Shaping a minibinder against a nucleotidyl transferase domain

A tyrosine sat on a helix near the end of the target chain, beside a valine and an aspartate and close to a stretch of largely nonpolar loop. This was our site on a nucleotidyl transferase domain-containing protein from the FCB group of bacteria, and a 69-residue minibinder faced it with four strands. All structures and binding outcomes here were computed, and none was measured.

The target sequence: MDAVILAAGAGTRLRPLTAQCPKCLVAIGATGTLLDHQIHSLAEAGVTRVCLVVGYLEHMVREHCGDGSRYGLDVTYVNNERWESTNSIYSLYLTLGDWGRQGTFLCNCDILCDARLPHRMTQMGGSCIAADTQRPRLAGEMNIRLDSEERVEAISKQLDPLTTQAVSAQIILLKPSDGDLVREEVERMVANDTLDTFPTAAYGPLVEQRRLSIADVTDLPWAEIDSVEEYDQACQTCAPLLERSRPV

The starting binder: MEINYYQEETKDKDGKLYLFFFFPYDVSEEEAKELFKKLVKEIKLDPEKLKVRILKFPGGLLFLATPLN

Co-folded model of the target and the binder:
């Protein structure tokens, strides 16, 4: 099982926390950086290889993570030299040759989660996205609408929250054949100069074919960290829960 | 200034103040705490009325301070 973590951006909405380091290396909780928590959670779920897409202050990320031996897995790097002028879809595009033969997690660097979250996703038997069915669905969040068979019917920040059933935790696990569909769509989008969007725009073929389910992670600690307020809340709540459940 | 540090402030959408002080690891945590108190007083705030979180970032200590309610 492999993972891709998209970590190239400057994290401007998290400034001034990101004034001196890239977003993925902001310290959170008592024991590590945001990226450390993510990689540990993926490693505990059985991931053996992580591809980091880096850009802003990339030398700091390379120095910090090294070859991944500190996490008990292999870390490789892809440099998005266009991080200033492109969005995460282009970072994803740069990794299309590095996806795993048994499945691949695609992650943004701004999600803090318990190791049971990716582990549960591996138990679903198909491609799935982690989702919380009890959090308030707010305008502008990455919300999910489900069909009557609980497959993803739509996922977008533009959905009317009243029509939705879940909030995305923005971690997706792609089985190899579904990965092929997403890869083809990313290639098409980049060929059409669609470089200023998120990876979720490339999941359309899965959504249209009803090939994407949710993994309900409502009972697990997770947080998106995209503002100072979210950072402060995660330091008080999510990070202590993760640190308490982890072996020392 | 002999101690190279960084400070900034911001507010969230509701107007809640967040203060940031970053002290490179060439000062001890104890020195950073004393300097933090001095700097907060210089901007006319009471350090005892702030909730403070001290975080070990790459390259230094970050003090994240918010008003106590």
């Amino acid at each position: 099982m492999d993972a891709v973590i998209l970590a190239a951006g400057a994290g401007t909405r998290l400034r001034p926390l990101t004034a001196q380091c890239p977003k993925c290396l902001v310290a959170i909780g008592a024991t590590g950086t945001l990226l450390d928590h993510q990689i540990h959670s993926l490693a505990e779920a059985g991931v053996t290889r992580v591809c980091l897409v880096v850009g802003y202050l990339e030398h700091m990320v390379r120095e910090h993570c090294g070859d991944g031996s500190r996490y008990g897995l292999d870390v490789t790097y892809v440099n998005n030299e266009r991080w200033e002028s492109t969005n995460s879809i282009y970072s994803l595009y740069l990794t299309l040759g590095d996806w795993g033969r048994q499945g691949t997690f695609l992650c943004n660097c701004d999600i803090l989660c318990d190791a049971r979250l990716p582990h549960r996703m591996t138990q679903m038997g198909g491609s799935c996205i982690a989702a919380d069915t009890q959090r308030p669905r707010l305008a502008g969040e990455m919300n999910i609408r489900l069909d009557s068979e609980e497959r993803v019917e739509a996922i977008s920040k533009q959905l009317d929250p009243l029509t939705t059933q879940a909030v995305s935790a923005q971690i997706i696990l792609l089985k190899p054949s579904d990965g092929d569909l997403v890869r083809e769509e990313v290639e098409r989008m980049v060929a059409n100069d669609t470089l200023d969007t998120f990876p979720t725009a490339a999941y359309g073929p899965l959504v249209e074919q009803r090939r994407l389910s949710i993994a309900d992670v409502t009972d697990l600690p997770w947080a998106e960290i995209d503002s100072v307020e979210e950072y402060d809340q995660a330091c008080q709540t999510c990070a202590p829960l993760l640190e308490r459940s982890r072996p020392v | 200034m002999e101690i190279n540090y960084y400070q900034e402030e911001t507010k969230d959408k509701d107007g809640k103040l967040y203060l940031f002080f970053f002290f490179p690891y060439d000062v001890s945590e104890e020195e950073a705490k004393e300097l933090f108190k001095k700097l907060v007083k210089e901007i006319k705030l009471d350090p005892e009325k702030l909730k403070v979180r001290i975080l070990k970032f790459p390259g230094g200590l970050l003090f994240l301070a918010t008003p106590l309610n």

Each variant was made from the best design so far and compared with it, and its mutations were carried forward only if it came out ahead.

1. We begin with histidine in place of Asp12, a residue on the binder's first strand that lay near the like charge of target Glu229. The mutation was computed to be unfavorable, and the binder could no longer be placed reliably. Removing a repulsion might have been expected to help, and the contacts did not explain the loss.

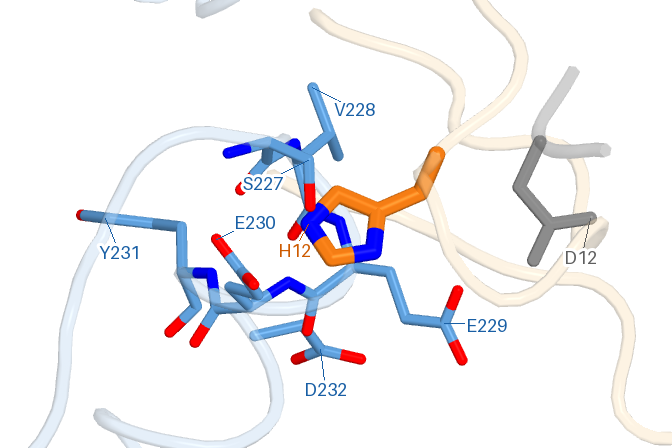
Histidine in place of Asp12, laid onto the earlier pose near target Glu229, with the old side chain gray, the new one orange and target residues blue. Throughout, dashed lines are the polar contacts of just the one model drawn; the discussion ignores those that don't recur across predictions.

2. Next came alanine in place of Pro58, a binder loop residue that rested against target Leu25. By the score this variant was inferior, and it had no dependable pose. Proline restricts the backbone as well as offering a nonpolar ring, so alanine may have loosened the loop.

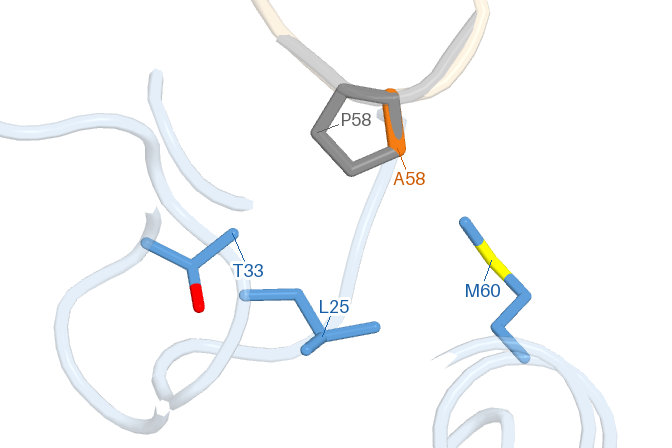
Alanine in place of Pro58, laid onto the earlier pose near target Leu25, Thr33 and Met60.

3. At the same spot against target Leu25, this variant had glutamate in place of Pro58. The computed effect was unfavorable, with the binding geometry left uncertain. Glutamate also lacks the ring, and its charge probably suited a leucine neighbor poorly.

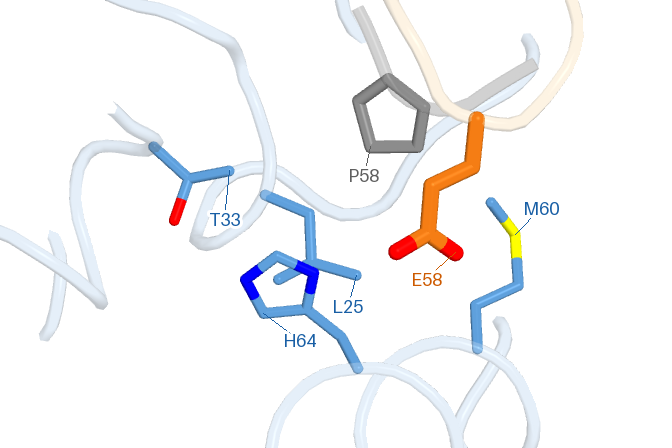
Glutamate in place of Pro58, with target Leu25, Thr33, Met60 and His64.

4. On the binder's second strand came leucine in place of Phe20, whose ring touched target Pro16, Leu17 and Val228. The variant was inferior by the score and yielded no trustworthy complex. Leucine is greasy too, but perhaps too small to bridge these two parts of the target chain.

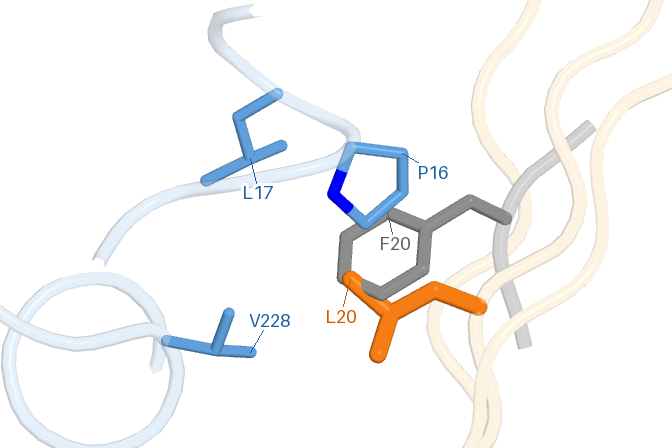
Leucine in place of Phe20, with target Pro16, Leu17 and Val228.

5. This variant combined leucine in place of Tyr6, phenylalanine in place of Leu55 and glutamate in place of Pro58. On the target, Tyr6 had met Pro16 and Ala19, Leu55 had met Tyr231, and Pro58 had met Leu25. The set was computed to be unfavorable, and no clear pose emerged. The glutamate had already been harmful alone, so we could not judge the other two.

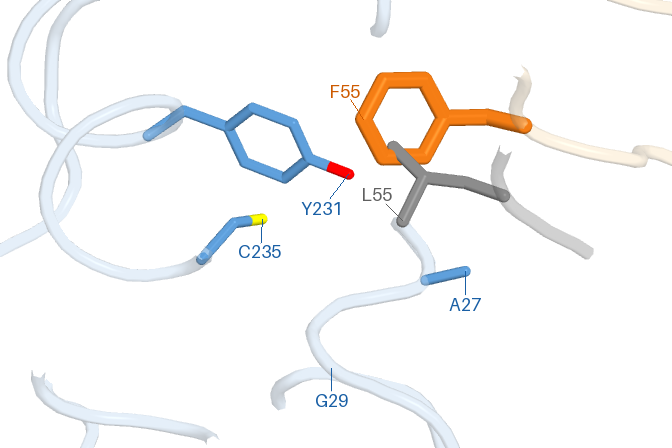
Phenylalanine in place of Leu55, with target Ala27, Gly29, Tyr231 and Cys235.

6. Now consider leucine in place of Arg53, a third-strand residue that formed a salt bridge with target Asp232 and leaned on Cys235. The score was essentially unchanged, and the mutation was not kept. Leucine only grazed those two residues, while binder Pro58 gained target Met60 and binder Tyr6 lost Ala19. The salt bridge was apparently dispensable, as exposed ones often are.

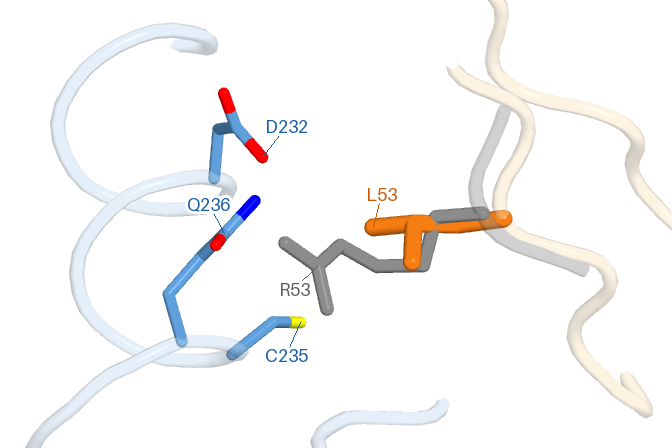
Leucine in place of Arg53, with target Asp232, Cys235 and Gln236.

7. Farther along that strand came isoleucine in place of Phe57, which lay against target Leu17, Cys21, Val26 and Ala27. This was computed to be unfavorable, and the binder's placement became doubtful. A smaller, branched side chain probably could not cover that nonpolar patch as a flat ring did.

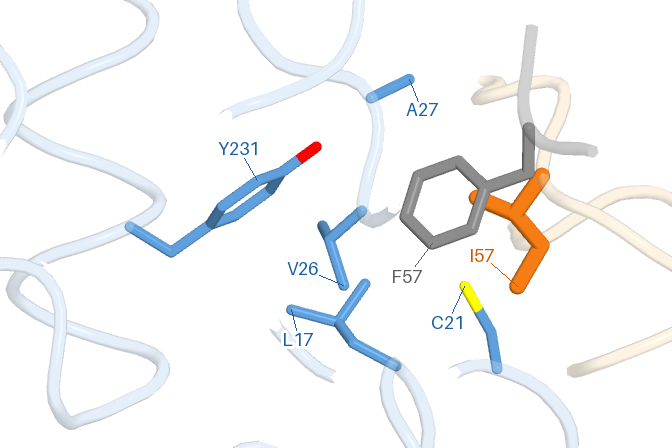
Isoleucine in place of Phe57, with target Leu17, Cys21, Val26, Ala27 and Tyr231.

8. The binder's fourth strand received phenylalanine in place of Leu64, which touched target Tyr231 and Asp232. The variant was superior by the score and became the best design so far. The ring kept both neighbors and also reached target Val228. Fuller coverage of this helix seemed to outweigh the loss of a hydrogen bond between binder Lys51 and target Gln236.

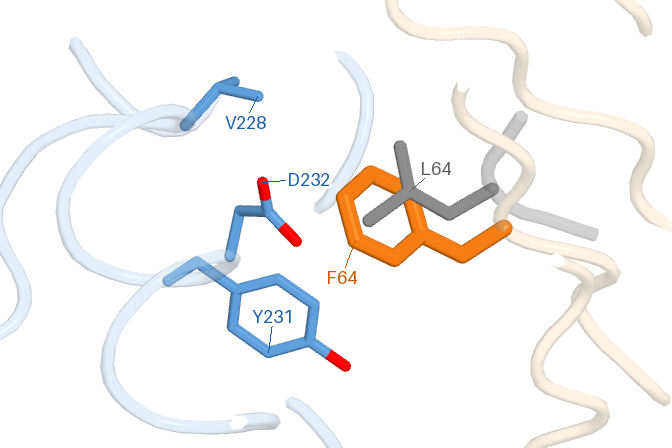
Phenylalanine in place of Leu64, with target Val228, Tyr231 and Asp232.

9. Two positions on came serine in place of Thr66, which only brushed target Asp232. The mutation was computed to be about neutral, and threonine stayed. Serine made the same faint contact, suggesting that the missing methyl group mattered little here.

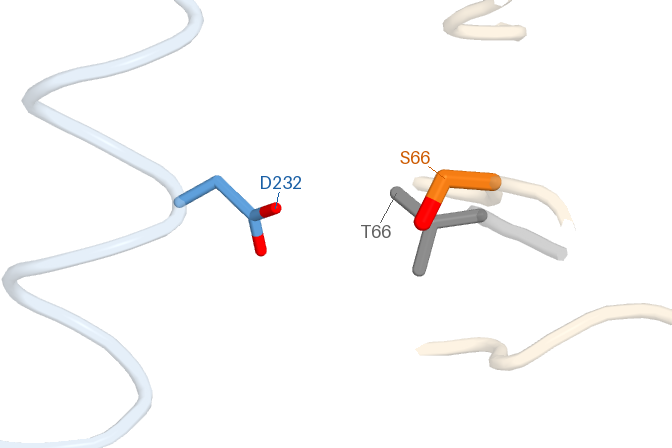
Serine in place of Thr66, with target Asp232.

10. Back in the binder's loop, this variant had phenylalanine in place of Gly59, which made no consistent contact with the target. Computed to be favorable, it took over as the best design so far. The new ring settled against target Gln20 and Cys21, and binder Leu55 gained Ala27 and Ile28. On the first strand, Tyr6 lost target Pro16 and Ala19, and Glu8 lost its salt bridge to Arg15. The added packing on the target's loop probably more than repaid those losses.

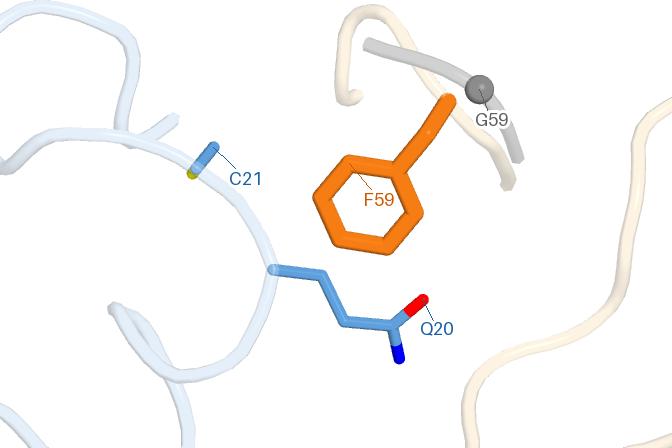
Phenylalanine in place of Gly59, with target Gln20 and Cys21.

11. With Phe59 present, we again had serine in place of Thr66, still at the fringe of target Asp232. This time the variant was inferior by the score, and serine had no lasting contact. Binder Tyr6 gained target Ala19 and Gln20, and binder Lys51 paired with Asp232, but binder Asp12 and Tyr18 stopped packing against Glu229. These mixed shifts gave no clear cause, though they showed that a mutation's effect can depend on its background.

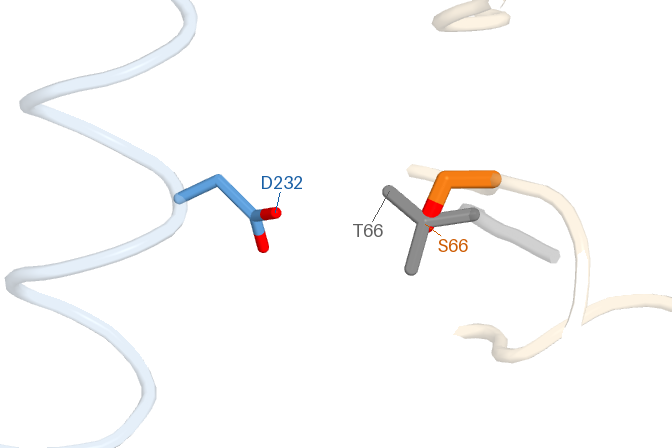
Serine in place of Thr66 in the Phe59 design, with target Asp232.

12. Here we had threonine in place of Phe22, methionine in place of Phe59 and isoleucine in place of Phe64. On the target, the first ring touched Leu17, the second Gln20 and Cys21, and the third Val228, Tyr231 and Asp232. The result was computed to be strongly unfavorable, with no credible pose. Losing so much aromatic surface was a plausible cause, but no single mutation could be blamed.

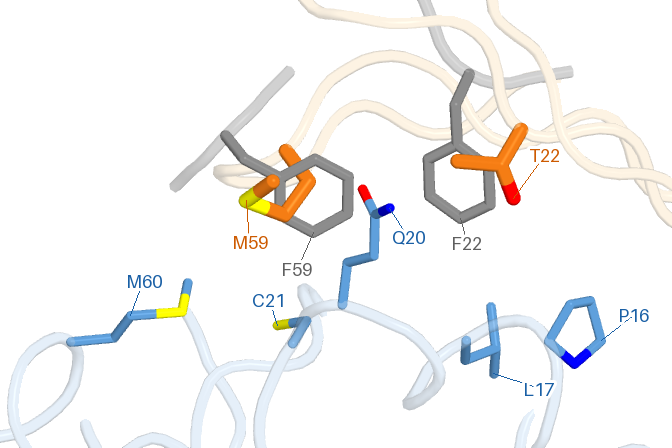
Methionine in place of Phe59 and threonine in place of Phe22, with target Pro16, Leu17, Gln20, Cys21 and Met60.

13. Another trio brought aspartate in place of Glu8, asparagine in place of Lys51 and leucine in place of Arg53. On the target, Glu8 touched Pro16, Lys51 grazed Gln236, and Arg53 paired with Asp232 while touching Cys235. Superior by the score, this variant became the best design so far. Each new residue kept those neighbors, except that Leu53 gave up the salt bridge. Binder Tyr6 gained target Ala19 and Gln20, and binder Thr10 gained Val228, while Asp12 and Tyr18 lost their packing on target Glu229. The binder may have seated itself better, but the credit belonged to the set, since Leu53 alone had been neutral earlier.

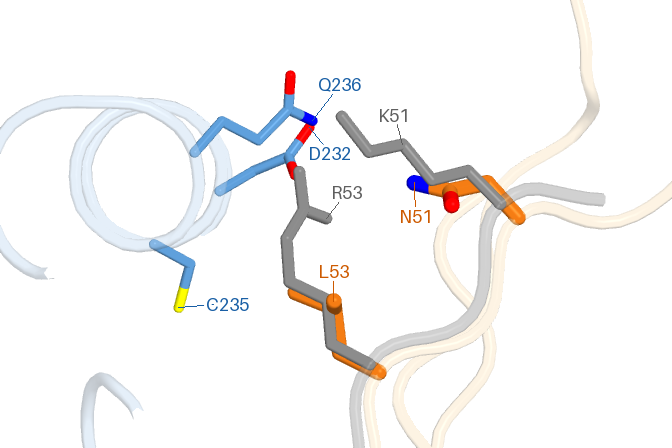
Leucine in place of Arg53 and asparagine in place of Lys51, with target Asp232, Cys235 and Gln236.

14. We return to the loop for glycine in place of Pro58, which now touched target Leu25 and Thr33. By the score the variant was far inferior, and its pose could not be established. As with alanine and glutamate, losing the ring probably cost both packing and backbone restraint.

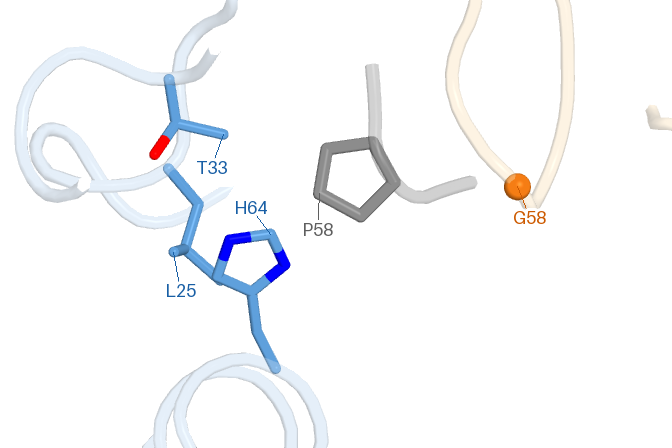
Glycine in place of Pro58, with target Leu25, Thr33 and His64.

15. This variant had only phenylalanine in place of Leu55, which lay against target Ala27 and Ile28. The computed effect was strongly unfavorable. The ring kept Ala27 but not Ile28, and binder Phe57, Pro58 and Phe59 lost target Val26, Leu25 and Gln20, respectively. It was probably too bulky and pried its neighbors off the target's loop.

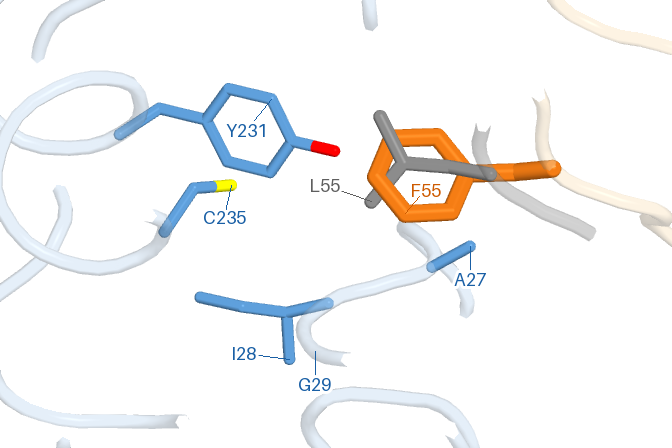
Phenylalanine in place of Leu55, with target Ala27, Ile28, Gly29, Tyr231 and Cys235.

16. On the first strand came tryptophan in place of Asp12, still near the like charge of target Glu229. The variant was far inferior by the score and had no reliable pose. Both replacements here were bulkier rings, so size or the binder's local shape may have mattered, but the contacts left this unexplained.

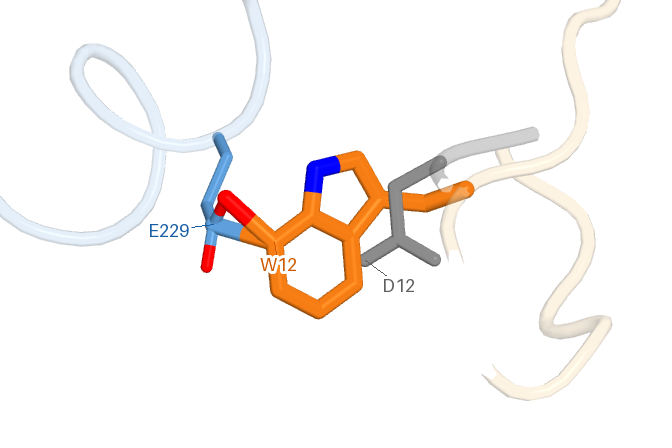
Tryptophan in place of Asp12, with target Glu229.

The best design overall was variant 13, carrying Asp8, Asn51, Leu53, Phe59 and Phe64. It was far superior to the start by the score, and its interface was predicted with confidence.

Its sequence: MEINYYQDETKDKDGKLYLFFFFPYDVSEEEAKELFKKLVKEIKLDPEKLNVLILKFPFGLLFFATPLN

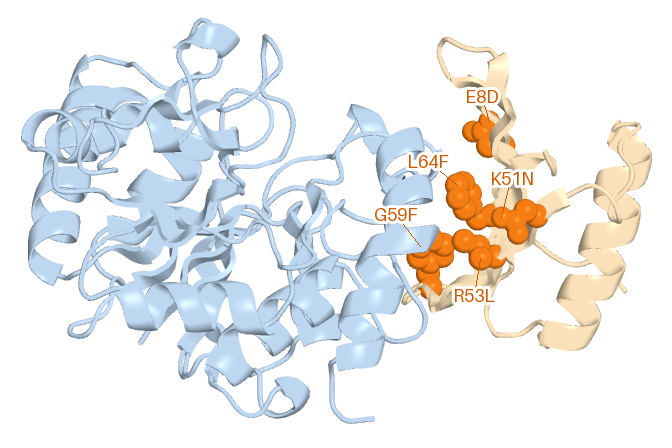
The final complex, with the target pale blue, the binder pale orange and side chains that differ from the start as orange spheres.

So what did this target want? The predictions favored broad nonpolar coverage by aromatic rings: binder Phe20 across target Pro16, Leu17 and Val228; Phe57 on Cys21, Val26 and Ala27; Phe59 on Gln20, Cys21 and Met60; and Phe64 on Val228, Tyr231 and Asp232. Among them, they favored a rigid proline at binder position 58, against target Leu25 and Thr33, and a moderately sized leucine at 55, against Ala27 and Ile28.

Polar pairing seemed to count for less. Binder Arg53 and Lys51 could be given up, although the final model did pair binder Lys16 with target Asp232, a contact never tested by mutation. The predictions argued against shrinking the binder's anchoring rings, replacing Pro58, enlarging Leu55, trimming Thr66 once Phe59 was present, or trading Asp12 for a bulky ring merely to relieve a charge repulsion.